Designing a minibinder against Sutterella rubredoxin

A tryptophan on a short strand is the landmark of this site on rubredoxin from Sutterella. A cysteine lies just before it, and the target chain ends in a phenylalanine. The binder is a helical miniprotein of 94 residues. All structures here are computed, so every effect on binding is a prediction, not a measurement.

Target sequence: MNDNEVSDDVLPTSLSGSDVSDGLDRLMRARITPEMHMQCKVCWFVYDPEEGLPEFGIEPGTPFNDLPEDWTCPECGHPKASFIPAEGF

Starting binder: SLRALFDYAIKTYLILKKMGYSREKLQSILKEMFMFIFKEYGMSLEEFRDNLIYVLNNPDFDDPMAKLKVRNLIRQVDKEIKKRERKKLKLLNN

Co-folded model of the target and the binder:
Amino acid sequence: MNDNEVSDDVLPTSLSGSDVSDGLDRLMRARITPEMHMQCKVCWFVYDPEEGLPEFGIEPGTPFNDLPEDWTCPECGHPKASFIPAEGF
Amino acid sequence: SLRALFDYAIKTYLILKKMGYSREKLQSILKEMFMFIFKEYGMSLEEFRDNLIYVLNNPDFDDPMAKLKVRNLIRQVDKEIKKRERKKLKLLNN
Repeated sequence: MNDNEVSDDVLPTSLSGSDVSDGLDRLMRARITPEMHMQCKVCWFVYDPEEGLPEFGIEPGTPFNDLPEDWTCPECGHPKASFIPAEGF
Repeated sequence: SLRALFDYAIKTYLILKKMGYSREKLQSILKEMFMFIFKEYGMSLEEFRDNLIYVLNNPDFDDPMAKLKVRNLIRQVDKEIKKRERKKLKLLNN
């Protein structure tokens, strides 16, 4: 019944401050898959990992989580924190 | 007509903007209204795209950020149309 590996990665029972931060990072990353389209909630620009942004030096196949932490939306300049998973049609 | 619904959506957005709704809330409301119209009125993706282009051509819809949002939504509709066409062609070739 319980074959879920996520619980082993998320919350160790004996934690320091850095261990808690690492666990939260893993939980947040587990939400965002390598193929996931990510939409800027400010201007609705969608980052498509399959396309990348070659004109900005980001090769096709680059997951959103692999984008530099200081990367910003090419349309409006907002940071990665402004992105949410894109909804479909 | 379905274009009248998009005109209504623009008017509603502009009224809420004048009332001082936050930028984040306005973003959510505009997208929700367009998606609601698309899904509830049996509109094709091509019709949806054409109505979004109609929104861009409305002189009262002149906020550059709002226009950027609609242009990005149009791009995503076009990508979905092309995705569905590729899938259809793949099935026919098998």

At the start, binder helices 2 and 4 enclose the target's Trp44 and join helix 3 around its Phe89. Each variant is compared with the working design, the best so far.

We begin with tyrosine in place of Gln76 on helix 4, which is predicted to make the binder stick more tightly. Glutamine touches the target's Val46 and Phe89. Tyrosine keeps these, reaches His37 and Ala86, and hydrogen bonds to the target's Glu87 backbone. Its broad ring probably fills this space better, and it enters the working design.

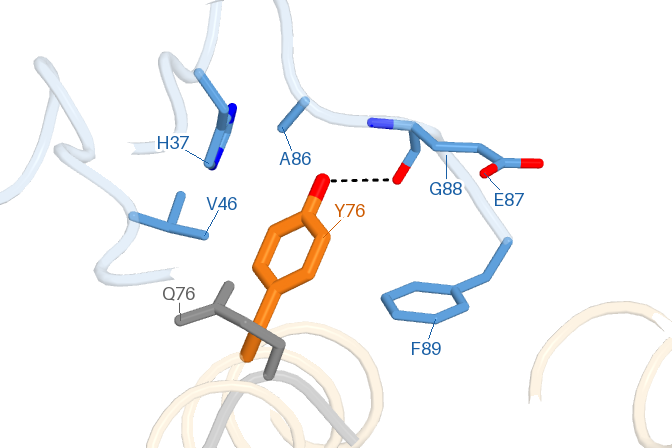
Tyrosine (orange) in place of Gln76 (gray), with target residues including His37, Val46 and Phe89 (blue). Here and below, any dashes link polar atoms that lie close in one sampled model; the text counts only contacts that most of the models share.

With isoleucine in place of Arg86, late in helix 4, the modeled hold is about the same. Neither side chain makes steady contact with the target, and the working design keeps arginine.

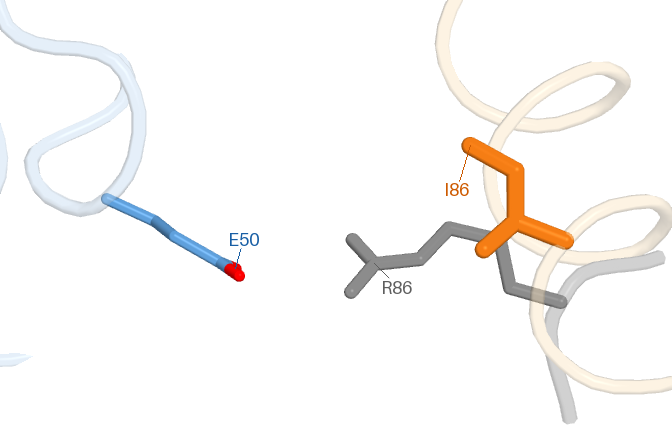
Isoleucine in place of Arg86, with target Glu50.

If tryptophan goes in place of Asn72 on helix 4, binding is expected to fall sharply. Asparagine hydrogen bonds to the target's Cys43 backbone while nestling against Trp44 and Phe45. The variant cannot be placed reliably on the target, plausibly because the large ring neither fits there nor reproduces that bond.

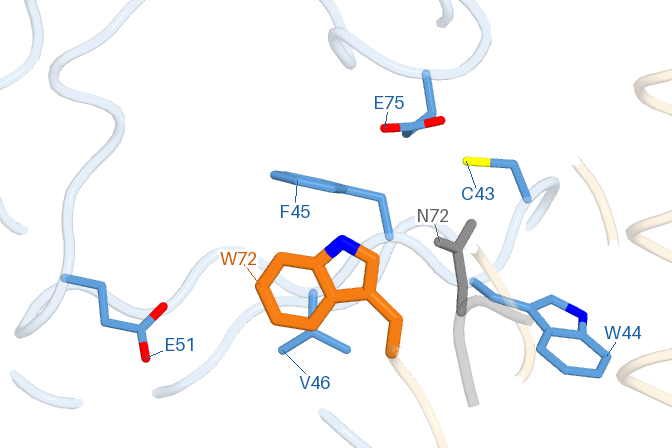
Tryptophan in place of Asn72, with target Cys43, Trp44 and Phe45.

The predicted grip with arginine in place of Leu73, also on helix 4, loosens greatly. Leucine lies against the target's Trp44, whereas the variant yields no trustworthy complex. Burying a charge at this nonpolar spot is the likely cost.

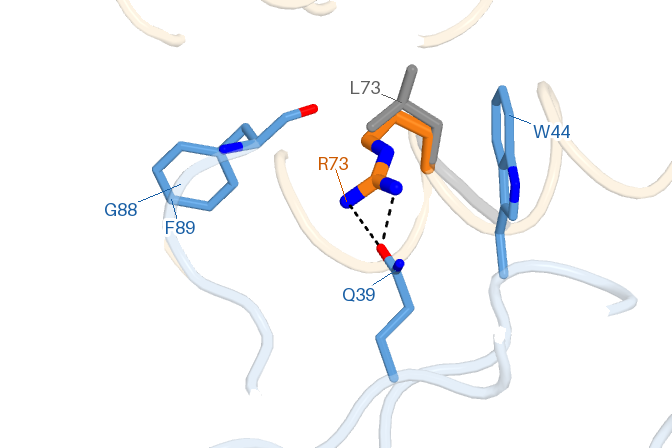
Arginine in place of Leu73, with target Gln39, Trp44 and Phe89.

The effect of phenylalanine in place of both Leu68 and Lys79 on helix 4 is reduced computed binding. The ring at 68 keeps contact with the target's Cys43 and adds Glu75, but the ring at 79 gives up a salt bridge to target Glu51 and finds no steady partner. That loss may matter, although the two substitutions cannot be separated.

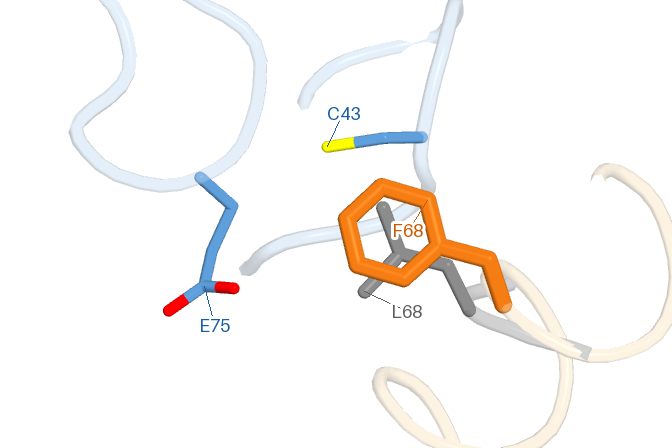
Phenylalanine in place of Leu68, with target Cys43 and Glu75.

Tyrosine in place of Lys31 on helix 2, with glutamate in place of Lys87 on helix 4, is predicted to make the binder stick more tightly. Like lysine, tyrosine hydrogen bonds to the target's Gln39 and touches Trp44, but it also rests against Gln39. The binder's Phe34 now meets that tryptophan too. Binder position 87 has no steady contact either way, so tyrosine is the likelier contributor, though this is unproven. Both substitutions are carried forward.

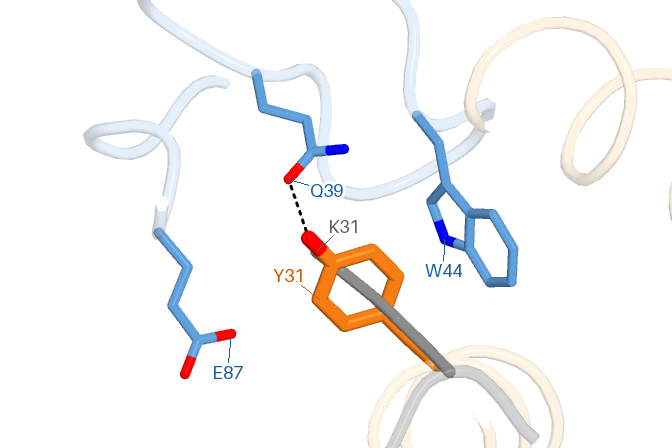
Tyrosine in place of Lys31, with target Gln39, Trp44 and Glu87.

In the variant with valine in place of Phe34 on helix 2 and lysine in place of Leu45 on helix 3, the modeled hold is far weaker. The original residues touch the target's Trp44 and Phe89, respectively, and no dependable arrangement emerges without them. Shrinking one nonpolar side chain or charging the other could each be responsible.

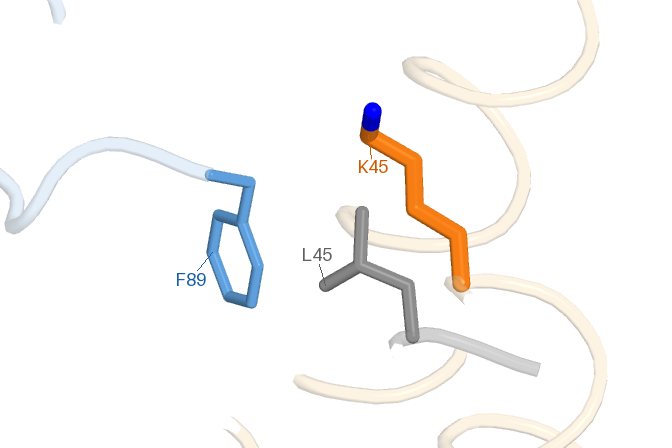
Lysine in place of Leu45, with target Phe89.

If helix 4 takes tyrosine in place of Val77 and tryptophan in place of Arg84, predicted binding goes down steeply. Valine sits against the target's Phe89, and arginine hydrogen bonds to that residue's backbone. Tyrosine only grazes target Glu87, and tryptophan finds no lasting contact. The binder's Met35 and Phe38 also lose touch with Phe89, suggesting that its pocket is disrupted.

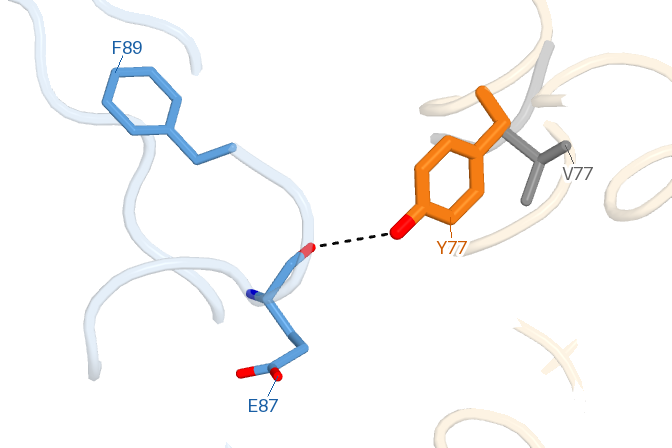
Tyrosine in place of Val77, with target Glu87 and Phe89.

The computed grip with histidine in place of Phe38 on helix 2 and glutamate in place of Lys79 on helix 4 loosens. Histidine merely brushes the target's Phe89, where phenylalanine packs against it, and glutamate turns the salt bridge with target Glu51 into a meeting of like charges. Either change could explain the loss.

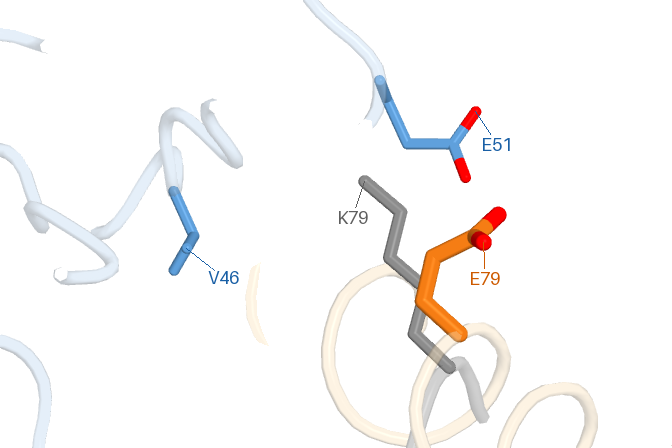
Glutamate in place of Lys79, with target Val46 and Glu51.

The effect of alanine in place of Arg84 alone is reduced predicted binding. Alanine cannot supply the hydrogen bond to the target's Phe89 backbone, and no other contact changes, which points to that bond as useful. A positive side chain may also suit the negatively charged end of the target chain.

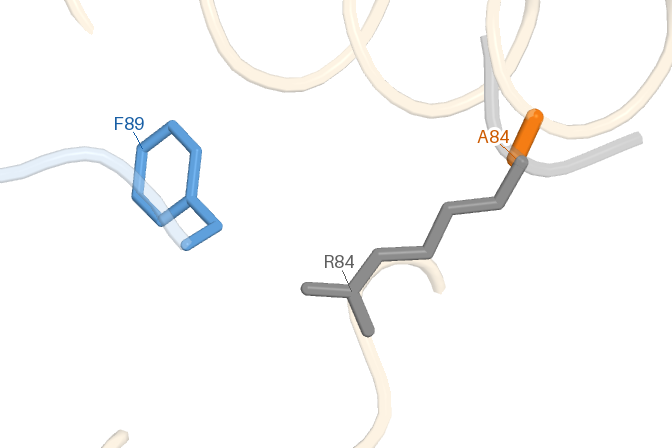
Alanine in place of Arg84, with target Phe89.

Serine in place of Tyr76 is expected to make the binder stick less tightly. Serine still touches the target's Phe89 but loses Val46, Ala86 and His37, including a hydrogen bond that tyrosine now makes to the histidine. A hydroxyl apparently does not suffice without the ring's reach and surface.

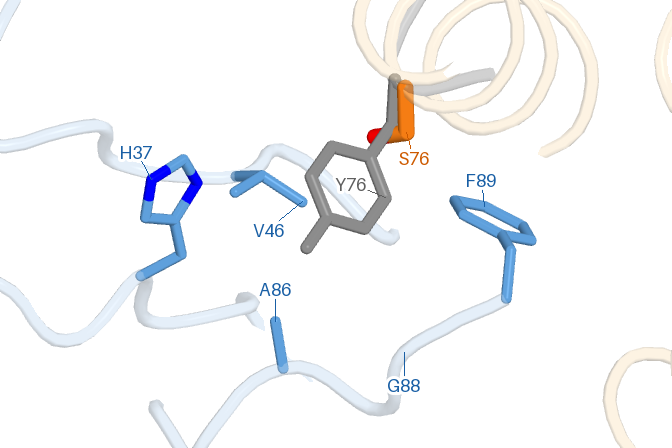
Serine in place of Tyr76, with target His37, Val46, Ala86 and Phe89.

In the variant with tryptophan in place of Phe38, the modeled hold is essentially unchanged. Both rings lie against the target's Phe89, so the extra bulk seems tolerated without benefit. Phenylalanine stays.

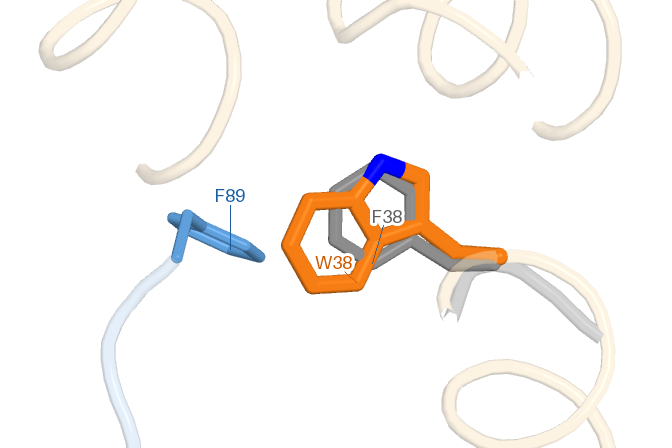
Tryptophan in place of Phe38, with target Phe89.

If tyrosine goes in place of Lys69 and valine in place of Arg84, both on helix 4, computed binding drops a long way. Lysine hydrogen bonds to the target's Val42 backbone and lies along Cys43 and Trp44, while arginine holds its Phe89 backbone. The variant's placement is too uncertain to interpret, but it may lose anchors at both ends of the site.

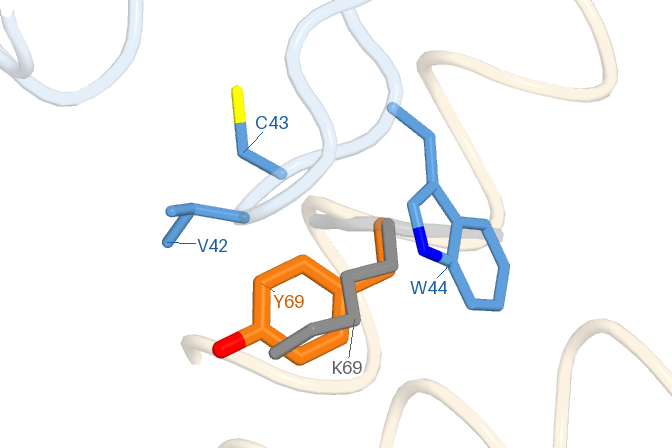
Tyrosine in place of Lys69, with target Val42, Cys43 and Trp44.

The predicted grip with arginine in place of Lys69 tightens greatly. Arginine preserves the bond to the target's Val42 backbone and the contacts with Cys43 and Trp44, and adds packing against Val42. The binder's Met35 also regains contact with target Glu87. The flat guanidinium group may combine hydrogen bonding and packing better than lysine's amine, though the contact changes are modest for so large a gain. Arginine joins the working design.

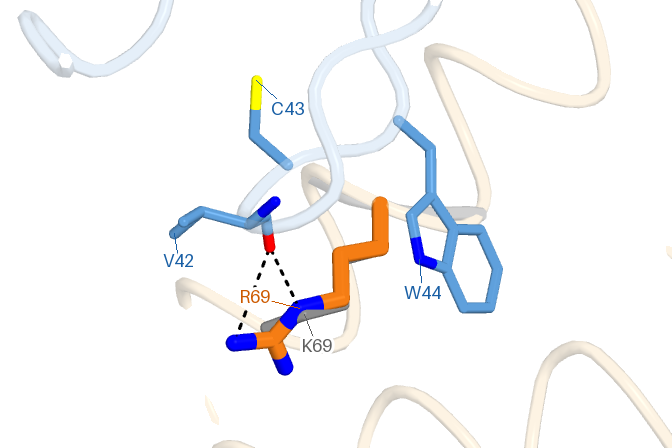
Arginine in place of Lys69, with target Val42, Cys43 and Trp44.

With methionine in place of Ile37 on helix 2, modeled engagement is comparable to that of the working design. Neither residue steadily touches the target, and isoleucine remains.

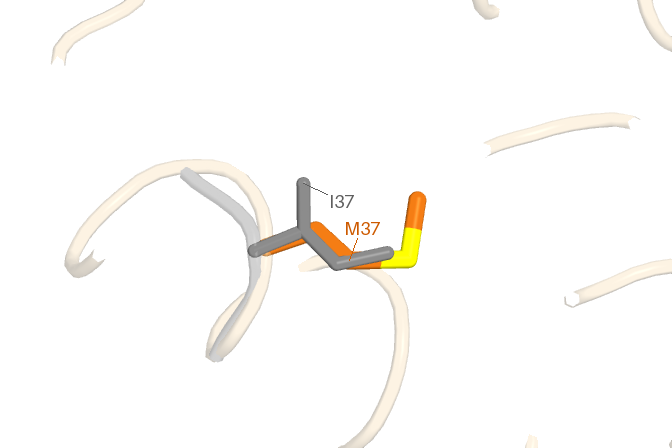
Methionine in place of Ile37, with no target residue close enough to draw.

Isoleucine in place of Arg69 is predicted to make the binder stick much less tightly. It still touches the target's Cys43 and Trp44 but loses both the hydrogen bond and the packing at Val42. The binder's Leu30 and Phe34 also come away from target Trp44. Nonpolar contact alone appears insufficient here.

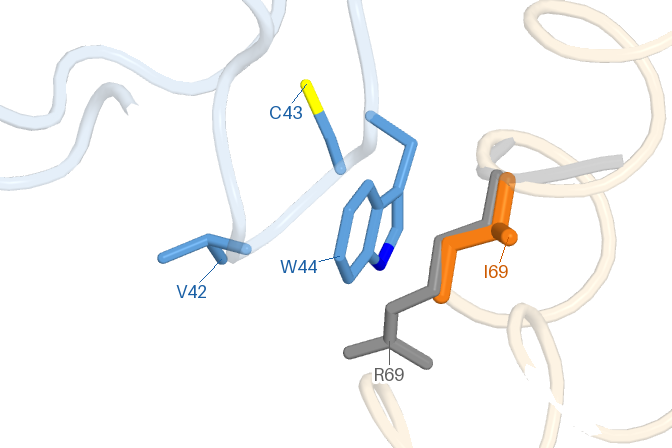
Isoleucine in place of Arg69, with target Val42, Cys43 and Trp44.

In the variant with phenylalanine in place of both Leu45 and Arg84, the computed hold is far weaker. Position 45 still meets the target's Phe89, but position 84 loses its hydrogen bond, and the binder's Lys39 loses a salt bridge to target Glu87. The drop exceeds that for alanine at 84, so added bulk at either position may contribute.

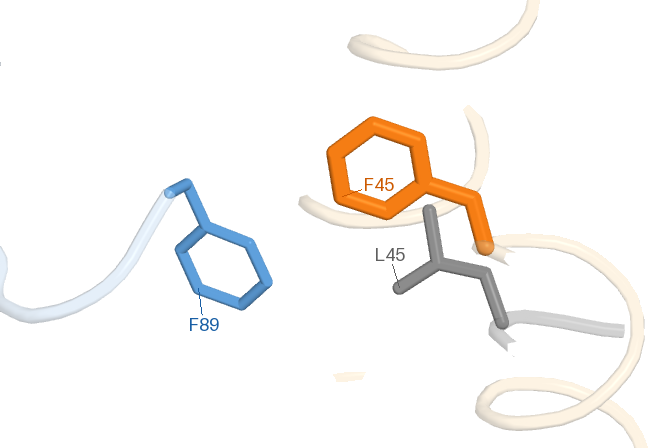
Phenylalanine in place of Leu45, with target Phe89.

If phenylalanine goes in place of Tyr13 on helix 1 and glutamate in place of Asp62 in a loop, predicted binding stays about flat. Neither position has a steady target partner before or after, and the pair is not kept.

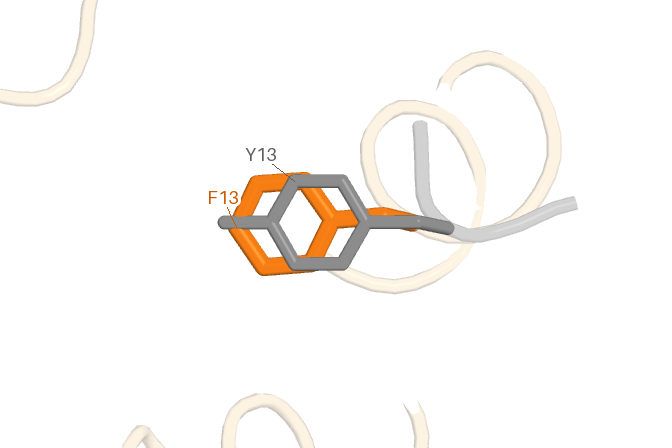
Phenylalanine in place of Tyr13 in the paired variant, with no target residue near enough to show.

The modeled grip with phenylalanine in place of Tyr13 alone neither tightens nor loosens appreciably. With or without its hydroxyl, the ring makes no lasting target contact, and tyrosine is retained.

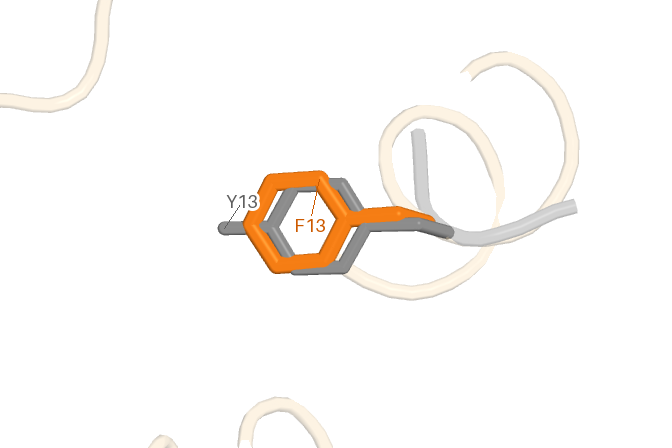
Phenylalanine in place of Tyr13 alone, with no target residue near enough to show.

The best design overall carries Tyr31, Arg69, Tyr76 and Glu87. It is predicted to bind far better than the start, with a confidently modeled interface.

Final binder: SLRALFDYAIKTYLILKKMGYSREKLQSILYEMFMFIFKEYGMSLEEFRDNLIYVLNNPDFDDPMAKLRVRNLIRYVDKEIKKREREKLKLLNN

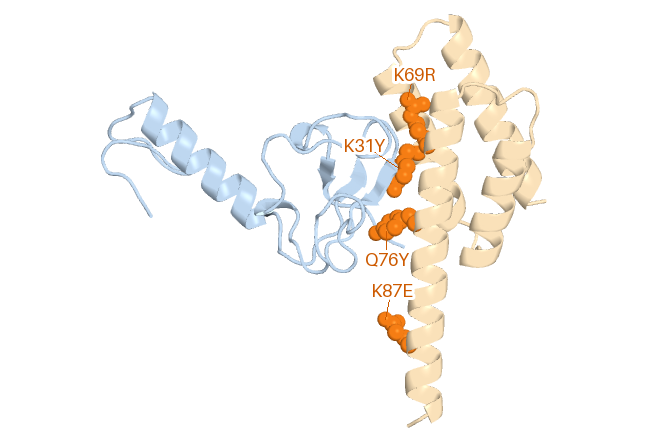
The final complex, with the target pale blue, the binder pale orange and side chains that differ from the start as orange spheres.

The predictions favor a binder that wraps the target's Trp44 and Phe89 in nonpolar surface. Binder Leu30, Tyr31, Phe34 and Leu73 surround the first, while Met35, Phe38, Leu45, Phe48 and Val77 cradle the second, with tryptophan also acceptable at 38. At binder position 76, tyrosine is favored over smaller polar residues, spanning from the target's His37 to Phe89.

Around this core, the predictions favor hydrogen bonds to the target's backbone from a long arginine at 69, a compact asparagine at 72 and an arginine at 84. Lysine at 79, opposite target Glu51, looks worth keeping, although that evidence comes only from paired substitutions. Changes away from the interface offer little predicted gain. The things to avoid are a buried positive charge at 73, bulk at 72 and possibly 77, and nonpolar replacements for the side chains that bond to the target's backbone.